A phenylalanine on a helix, set among leucines, a methionine and several glutamates, is the most distinctive residue of this site. The target is an HPt domain-containing protein from Gammaproteobacteria, and the binder is a 117-residue nanobody, followed through a ranked series of mutants. Every structure and change in binding here is computed, not measured.

Target sequence: MLTTFSLYNQSTIYTGLPKDDLLMSALNLALLQELREFMEEDVFILVDEFELDTQARLDCLEKAIENKDAETLRTIAHTMKGGAAALGAENLSQHFRGLELRGRDASFQEIEQDFSNAKRCFAEAMRQIRGWLAQPL

Starting nanobody: EVQLVESGGGLVQPGRSLTLSCAASGFTISNLRSGWYRQAPGKQRELVAAIENEKIFYADSVKGRFTISRDNAKNSIYLQMNSLRPEDTALYYCAAFPVQNPKQTYWGQGTQVTVSS

In silico complex, binder last:
Amino acid sequence: MLTTFSLYNQSTIYTGLPKDDLLMSALNLALLQELREFMEEDVFILVDEFELDTQARLDCLEKAIENKDAETLRTIAHTMKGGAAALGAENLSQHFRGLELRGRDASFQEIEQDFSNAKRCFAEAMRQIRGWLAQPL
Amino acid sequence: EVQLVESGGGLVQPGRSLTLSCAASGFTISNLRSGWYRQAPGKQRELVAAIENEKIFYADSVKGRFTISRDNAKNSIYLQMNSLRPEDTALYYCAAFPVQNPKQTYWGQGTQVTVSS
């Protein structure tokens, strides 16, 4: 049975694509718009802080994976999942959910691929969010 | 430990009311931007209501029916939901994110609201 959070990831991660056709479909744009209306110019600060925090947590995740520290992996990935979802980065949030489940299950087999995929998705999500926010309201 | 815990969801008939609560532990929620999101099956997550100090946001679909509030003494935010409709059926999440020096966005696990006869 499917849950609200599907294990199925979309096969497409949009990179450098035109914003009118494909870039916008990779983000939860309605959520970003609502946040932008609420926060006005402060949304740029939120995005900057999210990027710095997520990069620092990715470094912590790498150490947790190296040490096979399942509880740290689960806890950090849970927080990153929530932060990504709050900014409309749904694909990124699903990558962090995958890592969270790895921590829950203490499953480290071939986890480096999952981690690498999450890092690539993070970089693309930041480009997409900043591209969207660079447009006028 | 750091967490947000939602409560107050349930099954209610159309036209009835519910109050959702979100209690923060491990951090202080006052002065943070915080709010309620919801996600119905097959739909994208949406921001329902948000609060920062005296600034409040409501999604158009809930204006006039829902009220967000904050109780700093209880380190909690609330969503009073009146005149509930079947379209309000969703998993409701609270979130909190400080803007000026956020270390992370805090995100709850969600509480289910089902509006049905």

Numbering is sequential along each chain and follows no antibody scheme. Each mutant is built on the running best and compared with it. That is initially the starting nanobody, which has no reliable placement on the target.

Does A50V, enlarging a CDR2 alanine whose contacts are unknown, hurt binding?

Prediction: Yes, it hurts binding. The placement stays uncertain, so contacts cannot explain the loss, though branched valine may need more room than is available.

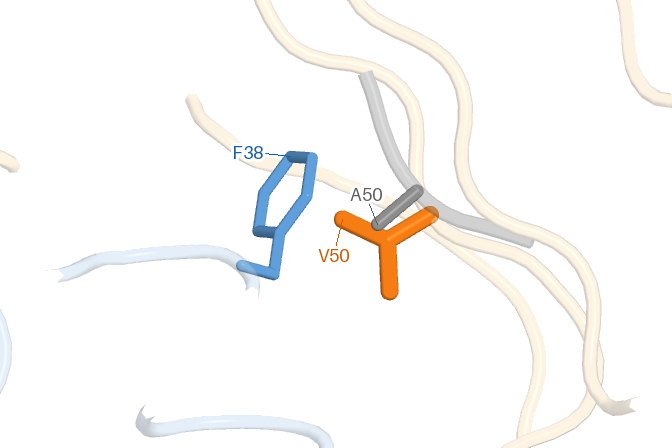
A50V is shown with target Phe38, with the old side chain gray, the new one orange and the target blue, as in all close-ups. Each close-up shows one of several predicted models, with close polar atoms joined by dashes; the text follows the consensus of the predictions, so the two can differ.

Does F57R, at another CDR2 position without established partners, help or harm binding?

Prediction: It harms binding. No dependable pose emerges, but trading an aromatic ring for a flexible, charged chain may sacrifice useful packing surface.

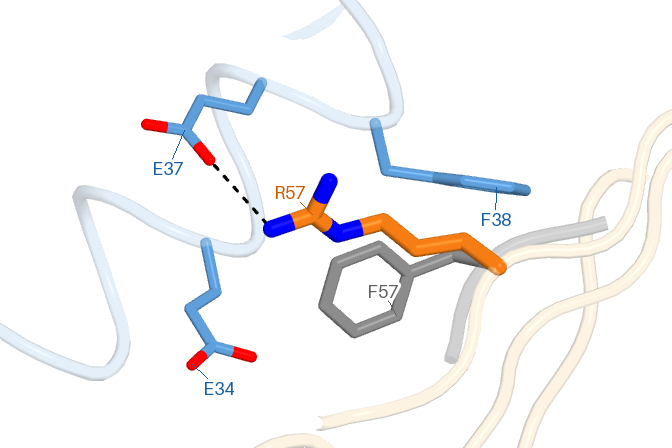
F57R is shown with target Glu34, Glu37 and Phe38.

Does V99I, adding a carbon to a CDR3 valine with undefined contacts, compromise binding?

Prediction: No, binding is about the same. The pose remains unsettled, and the two branched side chains may simply be too alike to matter. Val99 stays.

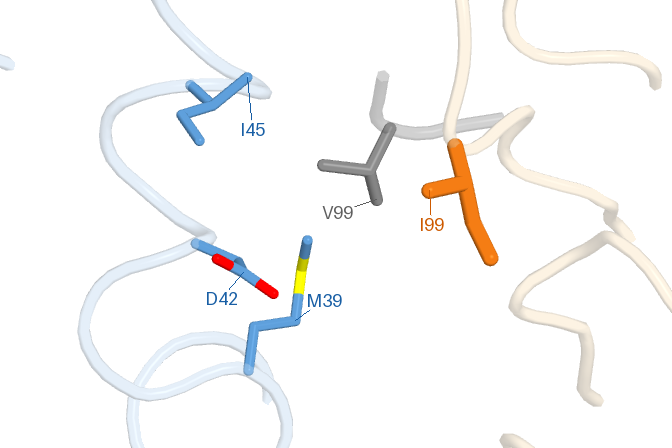
V99I is shown with target Met39, Asp42 and Ile45.

Does I51L, at a CDR2 isoleucine with no assignable contacts, favor or disfavor binding?

Prediction: It does neither. Leu51 only grazes target Phe38, probably too lightly for its shape to count, and it is not kept.

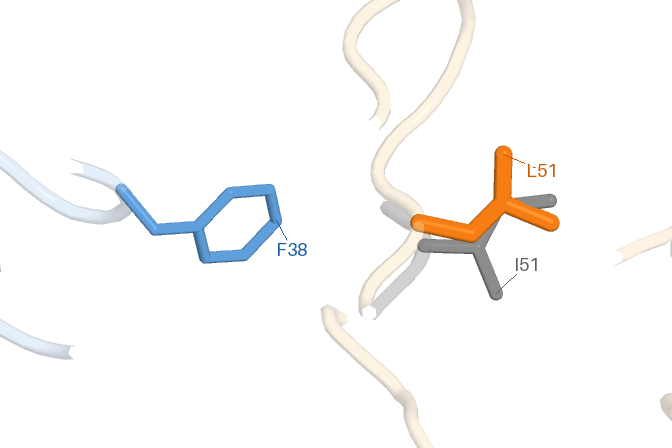
I51L is shown with target Phe38.

Is binding impaired by I51M, which gives the same position an unbranched chain?

Prediction: No, it is preserved. Met51 also just brushes target Phe38, suggesting that similarly sized hydrophobic residues are interchangeable here. Ile51 stays.

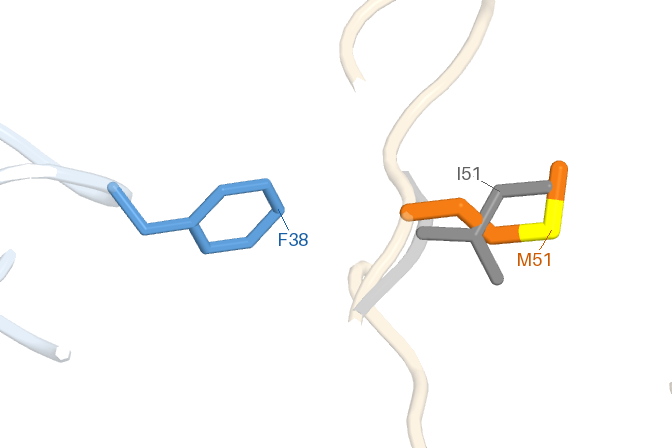
I51M is shown with target Phe38.

Does F57M, replacing the ring of Phe57 while its partners are still unknown, hurt binding?

Prediction: Yes, it hurts. This mutant cannot be placed reliably either. Since methionine is nonpolar, the loss suggests that the ring's shape matters as well as its hydrophobicity.

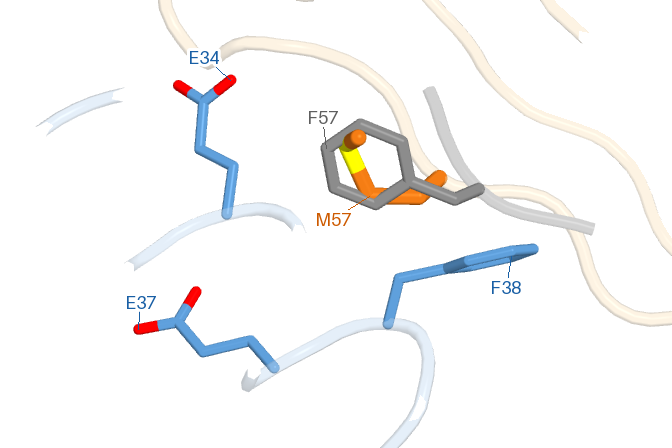
F57M is shown with target Glu34, Glu37 and Phe38.

Does A50R, putting a long, charged chain at the still unplaced Ala50, help or harm?

Prediction: It harms binding. There are no trustworthy contacts to interpret, but excess bulk could account for both arginine and valine.

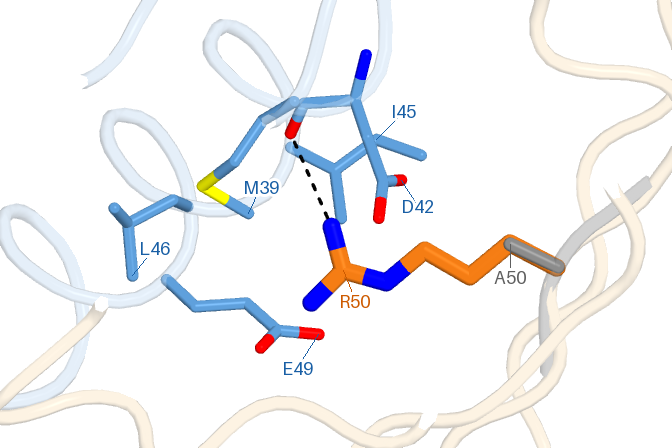
A50R is shown with target Met39, Asp42, Ile45, Leu46 and Glu49, the old binder overlaid on the new pose.

Does A50Y, exchanging that same methyl group for an aromatic side chain, compromise binding?

Prediction: Yes, binding is compromised. The pose is again doubtful, but losses with such different chemistries point toward size as the problem.

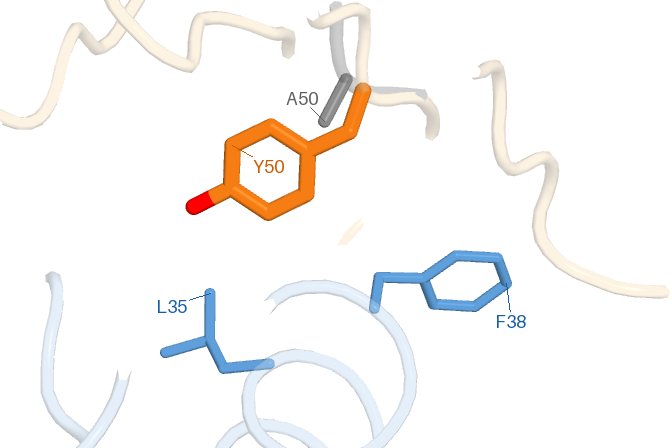
A50Y is shown with target Leu35 and Phe38.

Does K55S, shortening a CDR2 lysine with unresolved contacts, favor or disfavor binding?

Prediction: It disfavors binding. Serine gives up reach and positive charge, both plausibly useful at an acidic site, although no firm pose confirms this.

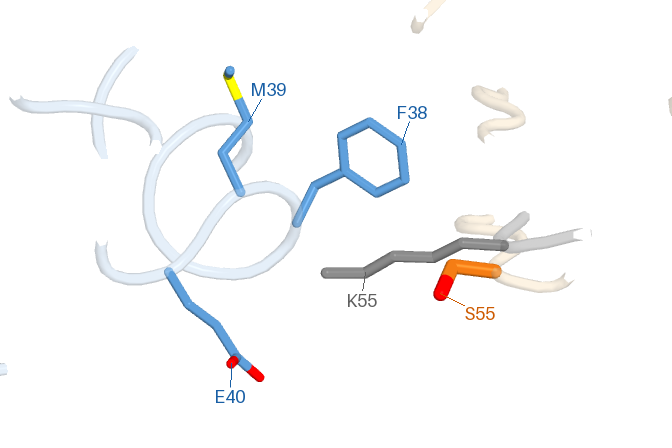
K55S is shown with target Phe38, Met39 and Glu40.

Is binding impaired by K103A, which shortens a CDR3 lysine whose contacts are also unresolved?

Prediction: Not at all; it is enhanced, and this mutant becomes the running best. The nanobody now has a defined pose, with Ala103 resting against target Asp53. Lysine might be expected to suit an aspartate, so the gain more likely reflects easier fit against the helix than charge.

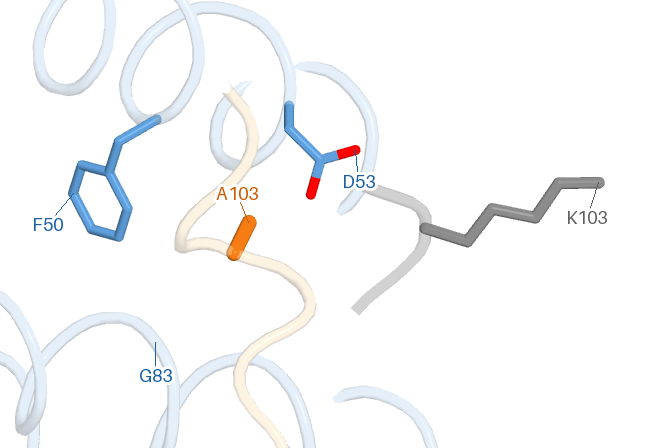
K103A is shown with target Phe50, Asp53 and Gly83, the old binder overlaid on the new pose.

Binder Ile51 now lightly touches target Phe38. Does I51E hurt binding?

Prediction: Yes, it hurts. Glu51 makes the same faint contact, so the interface does not explain the loss. This position usually faces into the nanobody fold, which could accommodate leucine or methionine more readily than a charge.

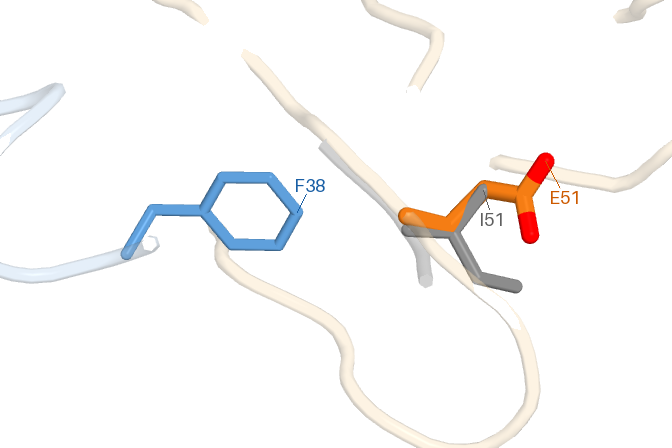
I51E is shown with target Phe38.

Pro102 in CDR3 lies against target Leu46 and Phe50. Does P102I help or harm binding?

Prediction: It helps, and P102I/K103A becomes the running best. Ile102 keeps both contacts and also reaches target Ala86 and Leu87, while binder Ala103 gains target Phe50. Binder Glu52 also loses an unfavorable approach to the like-charged target Asp42. Isoleucine probably fills this hydrophobic patch between helices more completely, and removing proline may let the loop adjust.

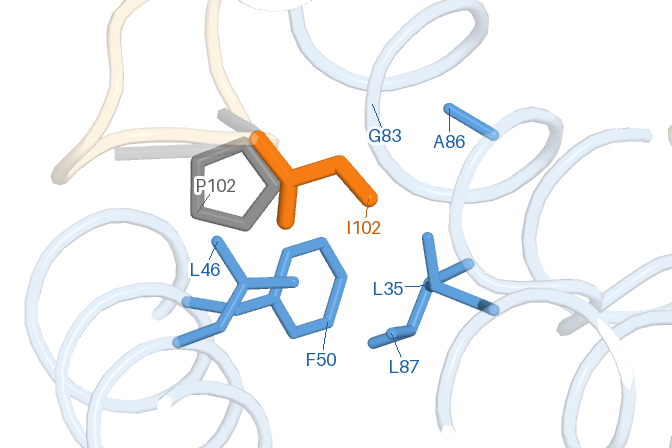
P102I is shown with target Leu35, Leu46, Phe50, Gly83, Ala86 and Leu87.

In this running best, binder Ala50 sits against target Phe38. Does A50Y compromise binding in this setting?

Prediction: Yes, severely. Tyr50 touches target Leu35 as well as Phe38, but its neighbors pay. Binder Arg33 leaves target Phe38, binder Phe57 leaves target Glu37, and binder Lys55 loses its salt bridge to target Glu40. The bulky ring appears to wedge the surfaces apart.

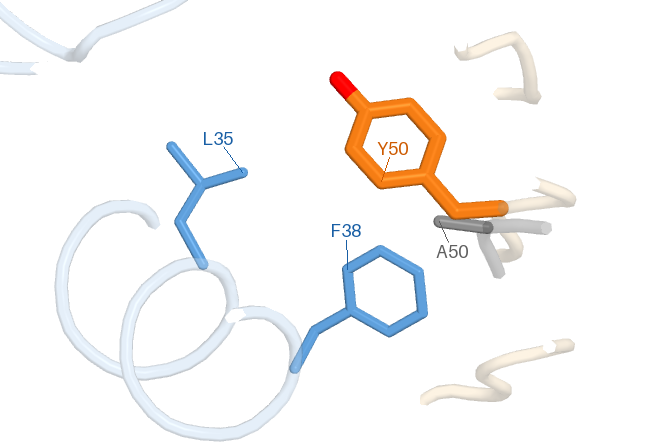
A50Y is shown with target Leu35 and Phe38.

Binder Phe57 rests on target Glu34, Glu37 and Phe38. Does F57Y favor or disfavor binding?

Prediction: It disfavors binding. Tyr57 meets the same residues, so contacts leave the result unexplained. Its hydroxyl may be costly to bury without a good hydrogen bond. Together with arginine and methionine, it suggests a preference for a plain aromatic ring.

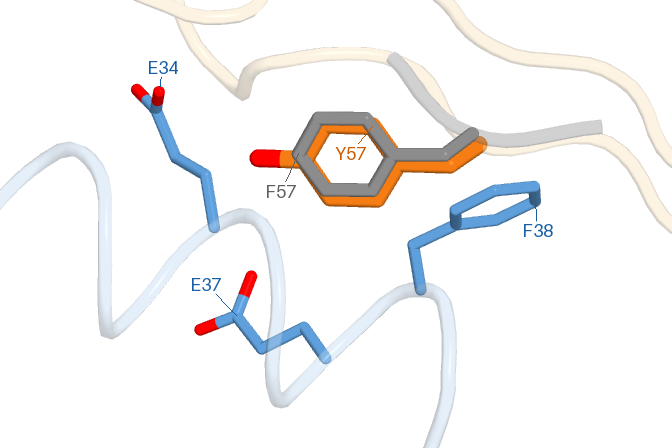
F57Y is shown with target Glu34, Glu37 and Phe38.

Arg33 in CDR1 contacts target Phe38 and Met39 and forms a salt bridge with target Asp42. Is binding impaired by R33F?

Prediction: No, it is enhanced, and R33F joins the running best. Phe33 nestles against target Leu35 and Phe38. The salt bridge and Met39 contact disappear, and binder Phe57 loses target Glu37. Nonpolar packing on this helix apparently outweighs an ion pair that must compete with water.

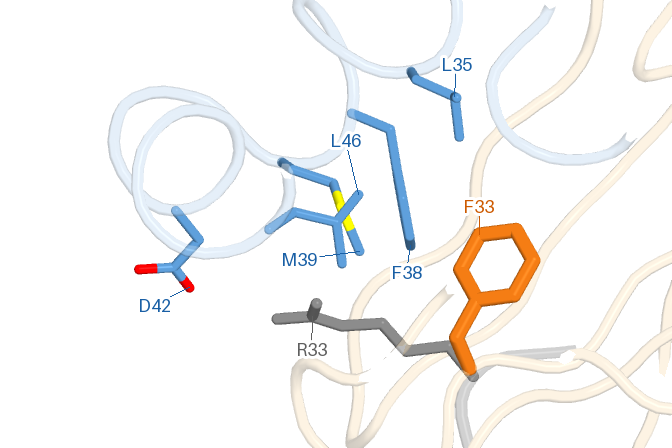
R33F is shown with target Leu35, Phe38, Met39, Asp42 and Leu46.

Asn31 in CDR1 has no consistent contact with the target. Does N31G hurt binding?

Prediction: No, binding is essentially unchanged. Gly31 finds no lasting partner either, so the position probably lies outside the interface. Asn31 stays.

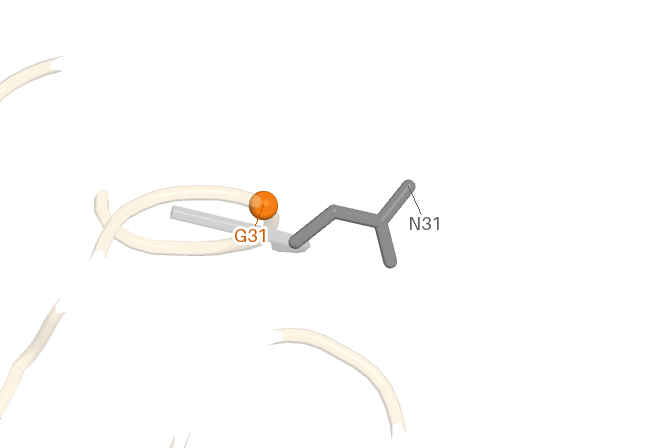
N31G is shown with no target residue near enough to draw.

Binder Lys55 leans on target Phe38 and hydrogen-bonds to its backbone. Does K55Y help or harm binding?

Prediction: It harms binding greatly. Tyr55 still touches Phe38, but the hydrogen bond is gone. Binder Val99 gains target Met39, while binder Gln100 and Ala103 lose target Ile45 and Phe50, respectively. Since serine also fares worse, lysine's long reach and terminal amine probably help hold the pose.

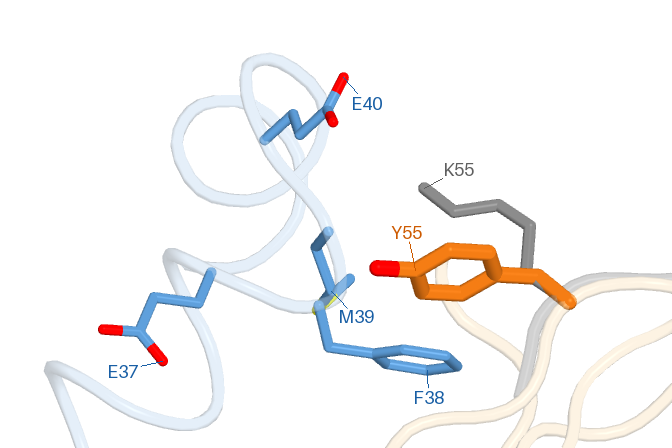
K55Y is shown with target Glu37, Phe38, Met39 and Glu40.

The best design overall is R33F/P102I/K103A, which has a confidently modelled interface and is predicted to bind far better than the start.

Final nanobody: EVQLVESGGGLVQPGRSLTLSCAASGFTISNLFSGWYRQAPGKQRELVAAIENEKIFYADSVKGRFTISRDNAKNSIYLQMNSLRPEDTALYYCAAFPVQNIAQTYWGQGTQVTVSS

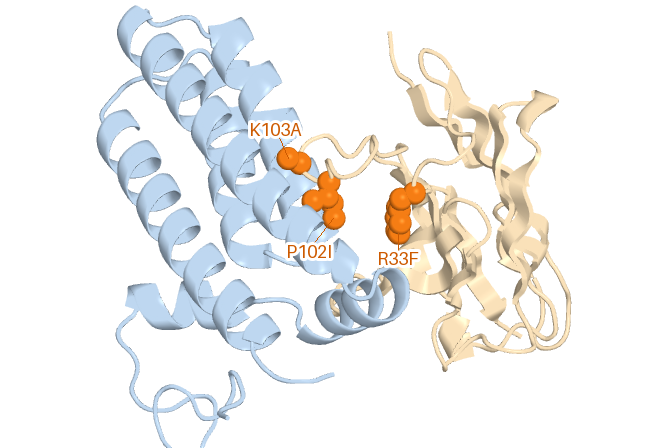
The whole final complex is shown with the target pale blue, the binder pale orange and the side chains that differ from the start as orange spheres.

The predictions favor a binder that surrounds target Phe38. Phe33 and Phe57 supply nonpolar rings, Ala50 leaves room, Glu52 adds packing, and Lys55 reaches the target backbone.

In CDR3, they favor a branched hydrophobic residue at 102, against target Leu46, Phe50, Ala86 and Leu87, followed by a small one at 103. Binder Phe97, Gln100 and Thr105 extend this surface. The framework joins in, with Trp107 hydrogen-bonding to the backbone of target Gly82, and the backbones of binder Arg45 and Leu47 bonding to target Asn28 and Glu34, though no mutant tests these supporting positions.

The predictions disfavor enlarging binder position 50, putting an acid at 51, and giving up Lys55 or Phe57. Despite the site's many acidic residues, they do not reward positive charge in general: it is favored at 55, while close nonpolar fit does better at 33, 50, 57 and 103.